User: The target is an ATPase BadF/BadG/BcrA/BcrD type domain-containing protein from ecological metagenomes.

Target sequence: MIVAGLDIGSLTIKTLILEDEKIKSFTIIPAGADVNKLTRDCLEMTLKKSGDDLKNLSSIVATGYGRINIPFSDKSITEITCHALGANWLNPKTRTVIDIGGQDSKVISIDKNGRVVDFIMNDKCAAGTGRFLEVMAIGKL

Starting minibinder: EKFDRITIIISEDDNGDPTFTIIFESEDEIVVLEVEPSSSLDLTDFARELKKSMNPDDVEKLLKGAKGGVIRKARFRERQ

Backbone model:
Amino acid sequence: MIVAGLDIGSLTIKTLILEDEKIKSFTIIPAGADVNKLTRDCLEMTLKKSGDDLKNLSSIVATGYGRINIPFSDKSITEITCHALGANWLNPKTRTVIDIGGQDSKVISIDKNGRVVDFIMNDKCAAGTGRFLEVMAIGKL
Amino acid sequence: EKFDRITIIISEDDNGDPTFTIIFESEDEIVVLEVEPSSSLDLTDFARELKKSMNPDDVEKLLKGAKGGVIRKARFRERQ
Repeated sequence: MIVAGLDIGSLTIKTLILEDEKIKSFTIIPAGADVNKLTRDCLEMTLKKSGDDLKNLSSIVATGYGRINIPFSDKSITEITCHALGANWLNPKTRTVIDIGGQDSKVISIDKNGRVVDFIMNDKCAAGTGRFLEVMAIGKL
Repeated sequence: EKFDRITIIISEDDNGDPTFTIIFESEDEIVVLEVEPSSSLDLTDFARELKKSMNPDDVEKLLKGAKGGVIRKARFRERQ
């Protein structure tokens, strides 16, 4: 089973091909005005790298800021949900994910199945990032 | 400052002690630090350094000053 993941961010667009839980290929390009076209172009580049065809994909899942502008995706899922699932995929014993972006920070608590239990966002990431790390570290001790 | 995003994944080892994976992302590069932090790691200094630089080399330097330190480092680049 071959699936594609699309991350449409404000700065970059990323596409990735996964087959049987193994990463086959990925591509990262700068974001731009025509999100739909850029994301399709990025996905086509990634498919070419792995030698796959678009019609061989069982599912296309979009996330990120621009996910709602992608009509060819089968599902749109929030970044928080994708961070939780991705972190669980990397390490099944993961319970906390901290995401420090340019303008905001998120702390995400997850269960053993990679499902979000709770999350906190901080709009003033420059002022509050250290406090978020302290809270999460104390919680794990 | 090259890196736009940092993701910190906090997990447990087999003994229930915390382990950290730190992922630094830019437009064309991903650096992954797998960290076995010790009880001597100052989380305030760690957070301050992340906020200041968002640079894996600076974070690695800070971690080498604590017991445990960086266990594994991996770097991935998009082909031009």

Model: All structures and outcomes discussed here are computed, and none is a laboratory measurement.

User: What do Asp4→Glu and Asn55→Asp do to the binder?

Model: Predicted affinity stays about level. Residue 4, in the binder's first strand, rests against the target's Leu11 as either Asp or Glu, and loop residue 55 makes no lasting contact in either form. The starting design remains the parent sequence.

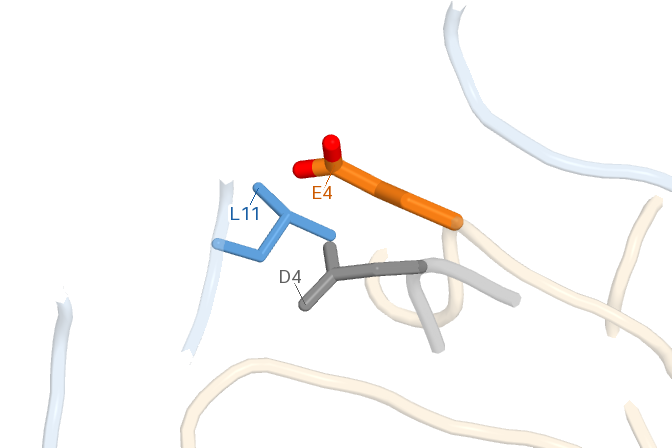
Asp4→Glu beside the target's Leu11, with the old side chain in gray, the new one in orange and the target's residues in blue. These views use one predicted model apiece and draw its polar contacts as dashes; the discussion ignores those that don't recur across predictions.

User: What about Ala47→Val and Lys51→Arg, in the first helix?

Model: The pair is predicted to strengthen binding, and this mutant becomes the parent sequence. Ala47 lay against the target's Gly130 and Leu133, whereas Val47 reaches Met136. Lys51 touched the target's Ala126 and hydrogen-bonded to its backbone, while Arg51 lies against Ile100. The helix may fit these hydrophobic residues better, though neither change can be credited alone.

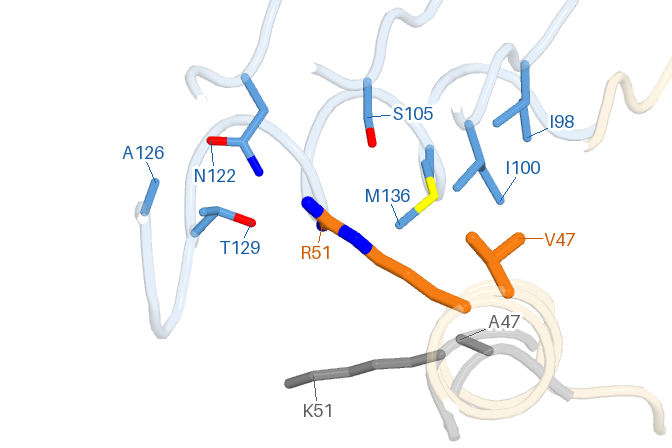
Ala47→Val and Lys51→Arg, with target residues including Ile100, Ala126 and Met136.

User: And Ile8→Val with Ile10→Tyr?

Model: This mutant underperforms in silico and is set aside. Both positions keep the backbone hydrogen bonds that pair the first strand with the target, residue 8 to Ile98 and residue 10 to Arg95 and Thr96. Tyr10 also reaches the target's Lys140, but the binder's Ile6 and Ser11 lose their packing on Ile100 and Asn91, respectively. The bulky ring may unsettle the strand, or the shorter Val8 may contribute.

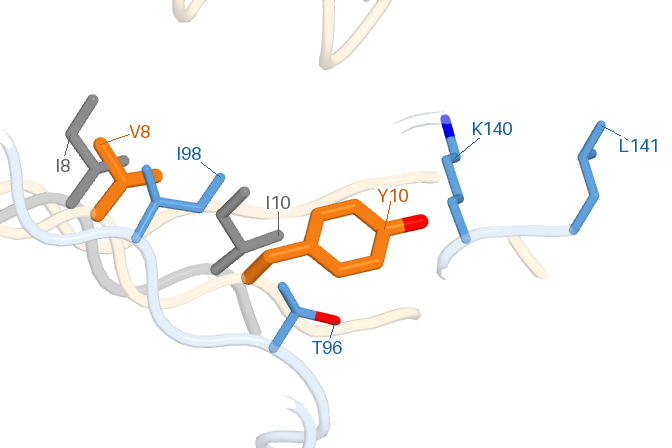
Ile8→Val and Ile10→Tyr near the target's Thr96, Ile98 and Lys140.

User: How does Ser11→Leu fare?

Model: The modelled interaction is about as strong as before. Leu11 keeps serine's contacts with the target's Asn91 and Thr94 and adds Lys93, while the binder's Glu12 gains a backbone hydrogen bond to Lys93 and a salt bridge to Arg95. These additions bring no clear benefit, so Ser11 stays.

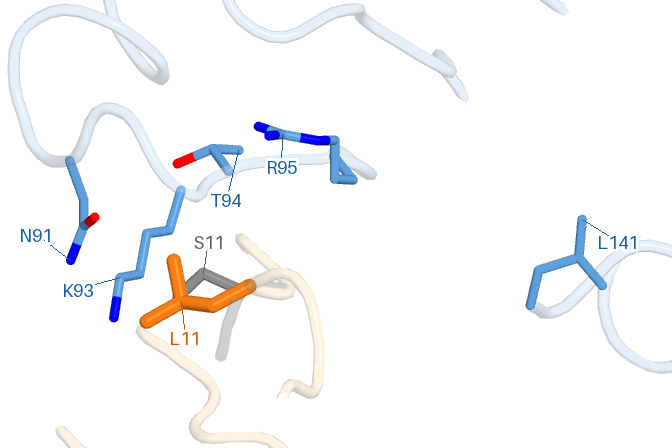
Ser11→Leu beside the target's Asn91, Lys93 and Thr94.

User: What happens with Asp4→Asn and Ile6→Leu?

Model: Predicted binding hardly moves, and neither change is kept. Asn4 still touches the target's Leu11, so the negative charge seems dispensable. Leu6, hydrophobic like isoleucine, preserves both the backbone pairing and the packing with the target's Ile100.

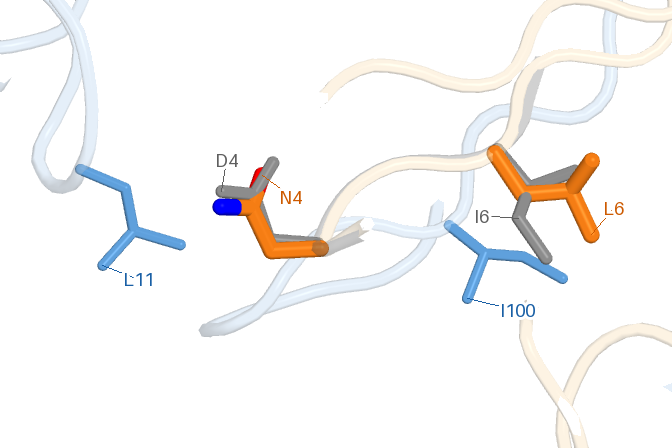
Asp4→Asn and Ile6→Leu with the target's Leu11 and Ile100.

User: Suppose Ile8→Leu is combined with Glu78→Asn.

Model: The mutant performs much like the parent sequence in silico, and is not adopted. Leu8 adds side-chain packing to its backbone pairing with the target's Ile98. In a binder loop, Glu78 formed a salt bridge with the target's Lys49; Asn78 instead touches Thr27 and Ile28 and hydrogen-bonds to the Ile28 backbone. Their separate effects cannot be read from this pair.

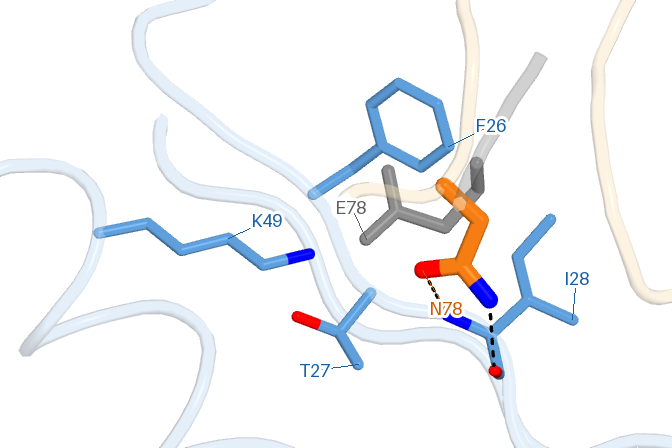
Glu78→Asn near the target's Thr27, Ile28 and Lys49.

User: What does Ile6→Glu do?

Model: Predicted affinity decreases, so Ile6 stays. Glu6 still pairs with the backbone of the target's Ile100 and touches its side chain. The likely cost is chemical: a carboxylate beside a hydrophobic residue gives up some water without gaining a charged partner.

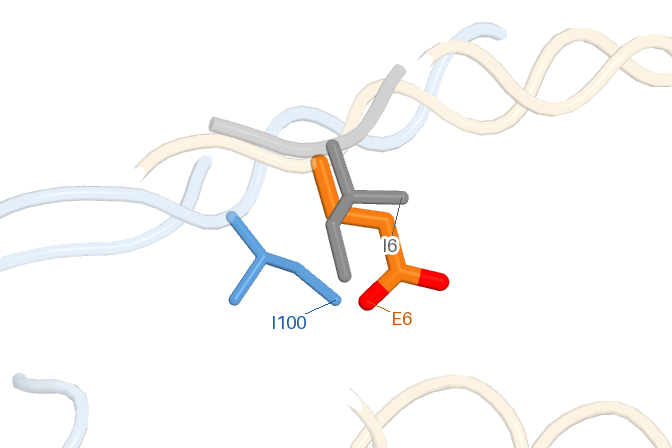
Ile6→Glu next to the target's Ile100.

User: How about Asp4→Tyr with Ile6→Ala?

Model: There is no clear shift in predicted binding, and the parent sequence stands. Tyr4 keeps the contact with the target's Leu11 and adds a hydrogen bond to Thr12. Ala6 retains backbone pairing with the target's Ile100 but loses the packing, while the binder's Leu50 moves against Ile100. Gains may offset losses, or position 6 may simply tolerate a small side chain better than a charged one.

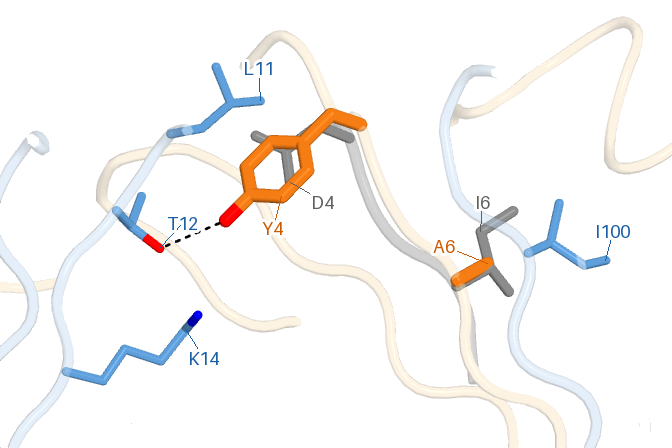
Ile6→Ala and Asp4→Tyr with the target's Leu11, Thr12 and Ile100.

User: And Arg51→Gly?

Model: Predicted affinity is roughly unchanged. Gly51 loses arginine's contact with the target's Ile100, and the binder's Thr44 and Val47 come away from Leu133 and Met136, respectively. Arg51 is retained but appears dispensable, which hints that Val47 mattered more in the earlier helix pair.

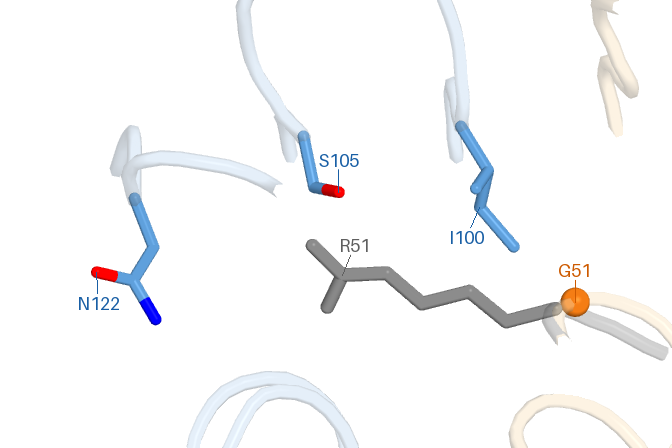
Arg51→Gly near the target's Ile100, Ser105 and Asn122.

User: What comes of Asp4→Glu together with Ile9→His?

Model: The modelled interaction gets stronger, and both changes enter the parent sequence. Glu4 touches the target's Leu11 just as Asp4 did. His9 keeps isoleucine's contacts with the target's Ala87 and Thr94 and adds Val97, so its flat, partly polar ring may fit this site better. Since Glu4 made little difference in its earlier pairing, His9 is the likelier cause, although this mutant does not isolate it.

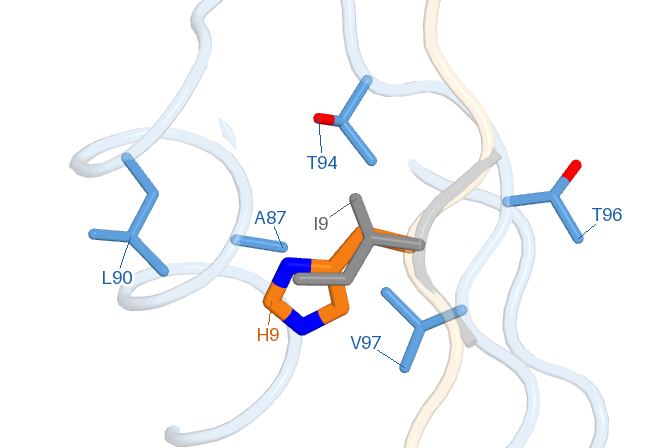
Ile9→His among the target's Ala87, Thr94 and Val97.

User: What about Glu78→Asn by itself?

Model: It is predicted to strengthen binding and is carried forward. The salt bridge to the target's Lys49 gives way to packing on Ile28. Exposed salt bridges are often worth little, and a neutral residue may settle more easily on a hydrophobic one. The earlier mutant containing Asn78 also had Leu8 and a different parent sequence, either of which could have masked the benefit.

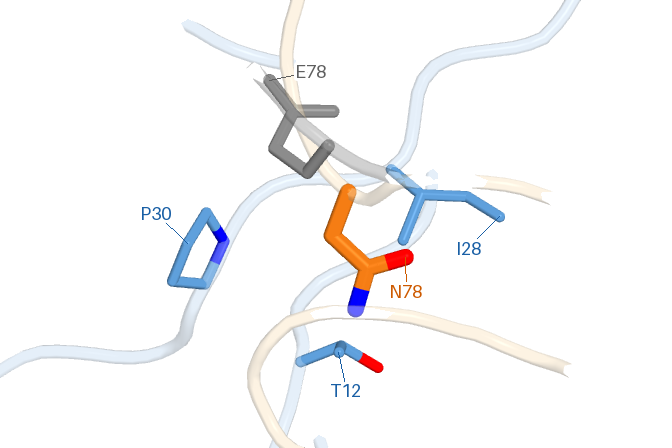
Glu78→Asn near the target's Thr12, Ile28 and Pro30, with the old binder overlaid on the new pose.

User: How do Ile10→Val and Thr44→Ala turn out?

Model: In silico they leave binding about where it was, and neither is kept. Val10 preserves backbone pairing with the target's Arg95 and Thr96, along with packing on Thr96. In the binder's helix, Thr44 only grazed the target's Leu133, Glu134 and Ala137, so there was probably little to lose; Ala44 rests on Glu134.

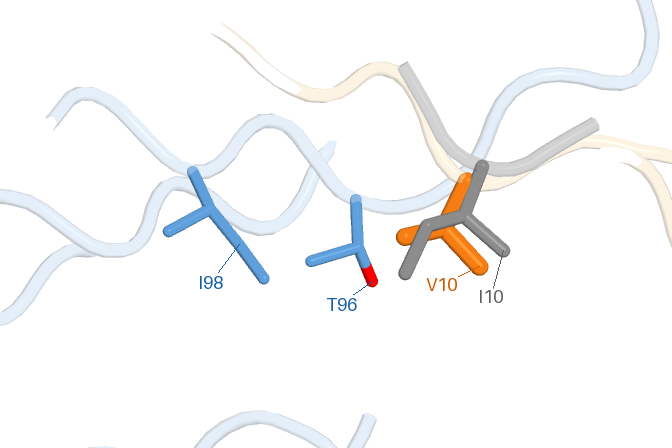
Ile10→Val beside the target's Thr96 and Ile98.

User: And Ile10→Val alone?

Model: Predicted affinity again holds steady, so Ile10 remains. Valine makes the same contacts with the target's Arg95 and Thr96. Both side chains are beta-branched and suit a strand, and isoleucine's extra carbon seems to add little.

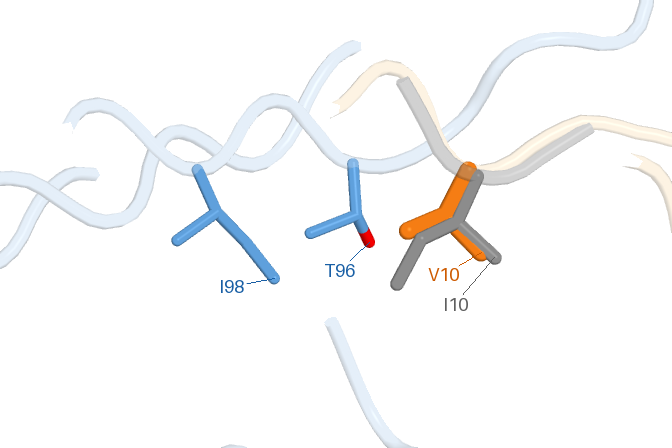
Ile10→Val on its own, with the target's Thr96 and Ile98.

User: What does His9→Leu do?

Model: This change is predicted to weaken binding, and His9 stays. Leu9 still touches the target's Ala87 and Val97 and even adds Leu90, but the binder's Glu12 loses its contact with Lys93, and Glu25 its hydrogen bond to Thr12. Together with the earlier isoleucine, this suggests that the site prefers histidine's shape or polarity to aliphatic bulk, though the local contacts do not show why.

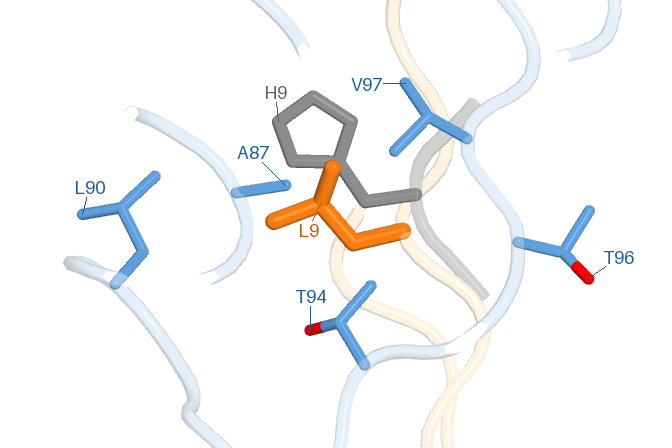
His9→Leu among the target's Ala87, Leu90 and Val97.

User: What about Arg5→Gly with Ile10→Glu?

Model: The modelled interaction gets weaker and the binder shifts position, so both are dropped. Arg5 formed salt bridges with the target's Glu79 and Asp99, despite the nearby positive Lys106; Gly5 merely brushes Ile100 and Gly101. Glu10 keeps the backbone pairing but trades packing on the target's Thr96 for a hydrogen bond. Lost charge pairing, glycine's flexibility and the new carboxylate could each contribute.

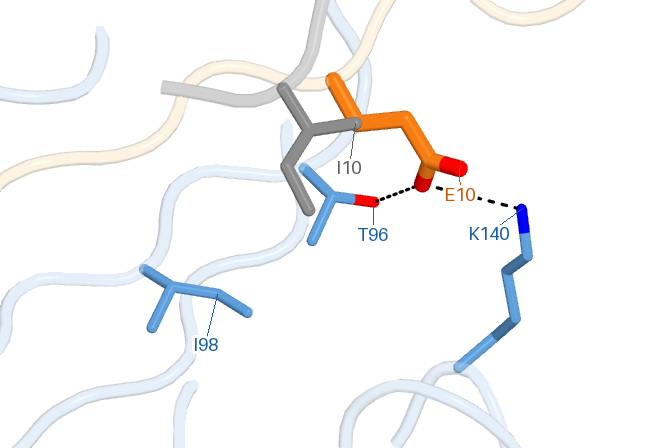
Ile10→Glu near the target's Thr96, Ile98 and Lys140.

User: How does Asn78→Tyr compare?

Model: It is about even with the parent sequence in silico, and Asn78 is retained. Tyr78 keeps the contact with the target's Ile28 and extends to Thr12. Two neutral residues of very different size fare alike, which suggests that shedding glutamate's charge mattered more than shape.

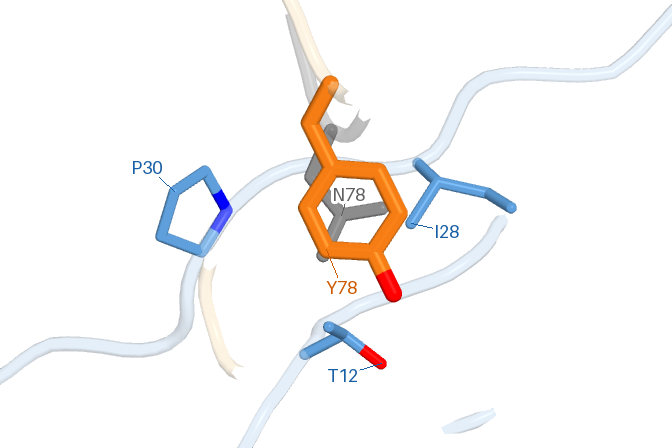
Asn78→Tyr near the target's Thr12, Ile28 and Pro30.

User: And Ile10→Val with Pro37→Ala?

Model: Predicted binding is little altered, and the parent sequence stays. Val10 once more holds the contacts with the target's Arg95 and Thr96, while loop residue 37 has no persistent contact as proline or alanine.

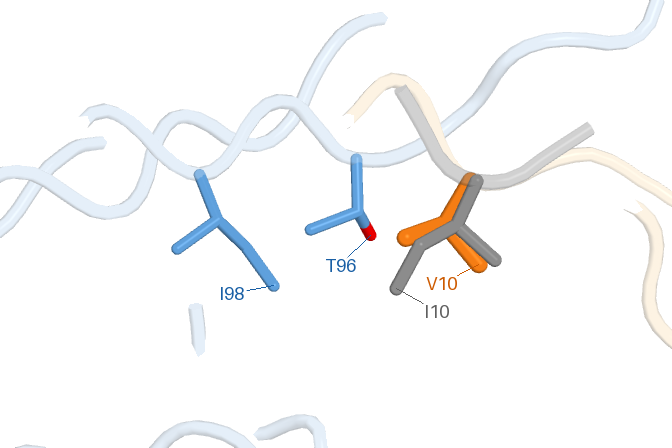
Ile10→Val, from the mutant that also carries Pro37→Ala, beside the target's Thr96 and Ile98.

User: What happens with Lys67→Gly?

Model: It has no appreciable effect on predicted affinity and is not kept. This binder loop position does not engage the target with either residue.

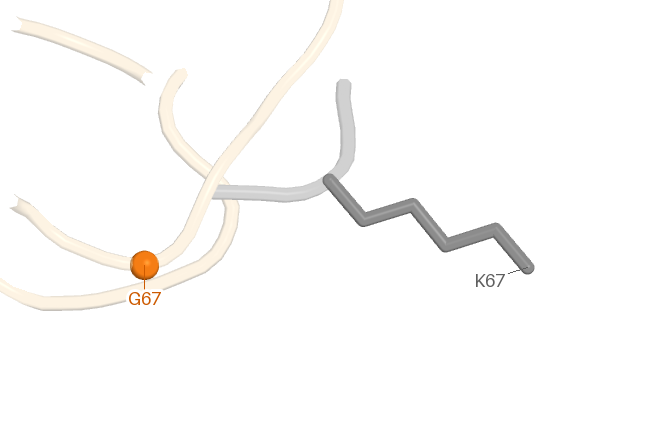
Lys67→Gly, with the old binder overlaid on the new pose and no target residue near enough to draw.

User: Which design is best overall?

Model: The best carries Asp4→Glu, Ile9→His, Ala47→Val, Lys51→Arg and Glu78→Asn. It far outperforms the starting design in silico, and its interface is predicted with confidence.

Final sequence: EKFERITIHISEDDNGDPTFTIIFESEDEIVVLEVEPSSSLDLTDFVRELRKSMNPDDVEKLLKGAKGGVIRKARFRNRQ

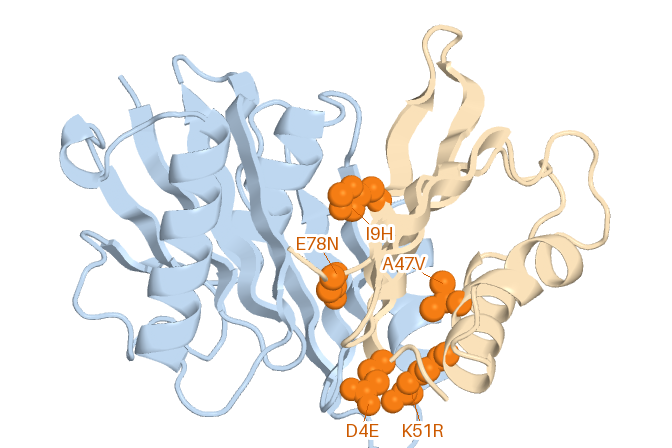
The whole final complex, with the target in pale blue, the binder in pale orange and the side chains that differ from the start as orange spheres.

User: What does this target want from a binder?

Model: The predictions favor a binder strand that pairs with the target's strand from Arg95 to Ile100, through the backbone of binder residues 6, 8 and 10. Position 6 suits an uncharged side chain beside the target's Ile100, and position 10 a compact, branched one, Ile or Val, against Thr96. At position 9, histidine against the target's Ala87 and Val97 is preferred to leucine. Arg5 complements the target's acidic Glu79 and Asp99 and seems worth keeping, though it was never changed alone.

Beyond that strand, the models favor a small hydrophobic residue such as Val47 near the target's Leu133 and Met136, and a neutral residue at position 78 against Ile28. The binder's Glu25 also forms a salt bridge with the target's Lys14, but its contribution is untested. Binder positions 4, 11, 44 and 51 appear tolerant of the replacements tried, as do loop positions 37, 55 and 67.

The predictions argue against glutamate at 6 or 78 and leucine at 9, and also against Val8 with Tyr10 and Gly5 with Glu10, where the responsible change is unresolved. Extra contacts often leave predicted affinity flat, so matching each side chain's chemistry to its site appears to matter more than touching more of the target.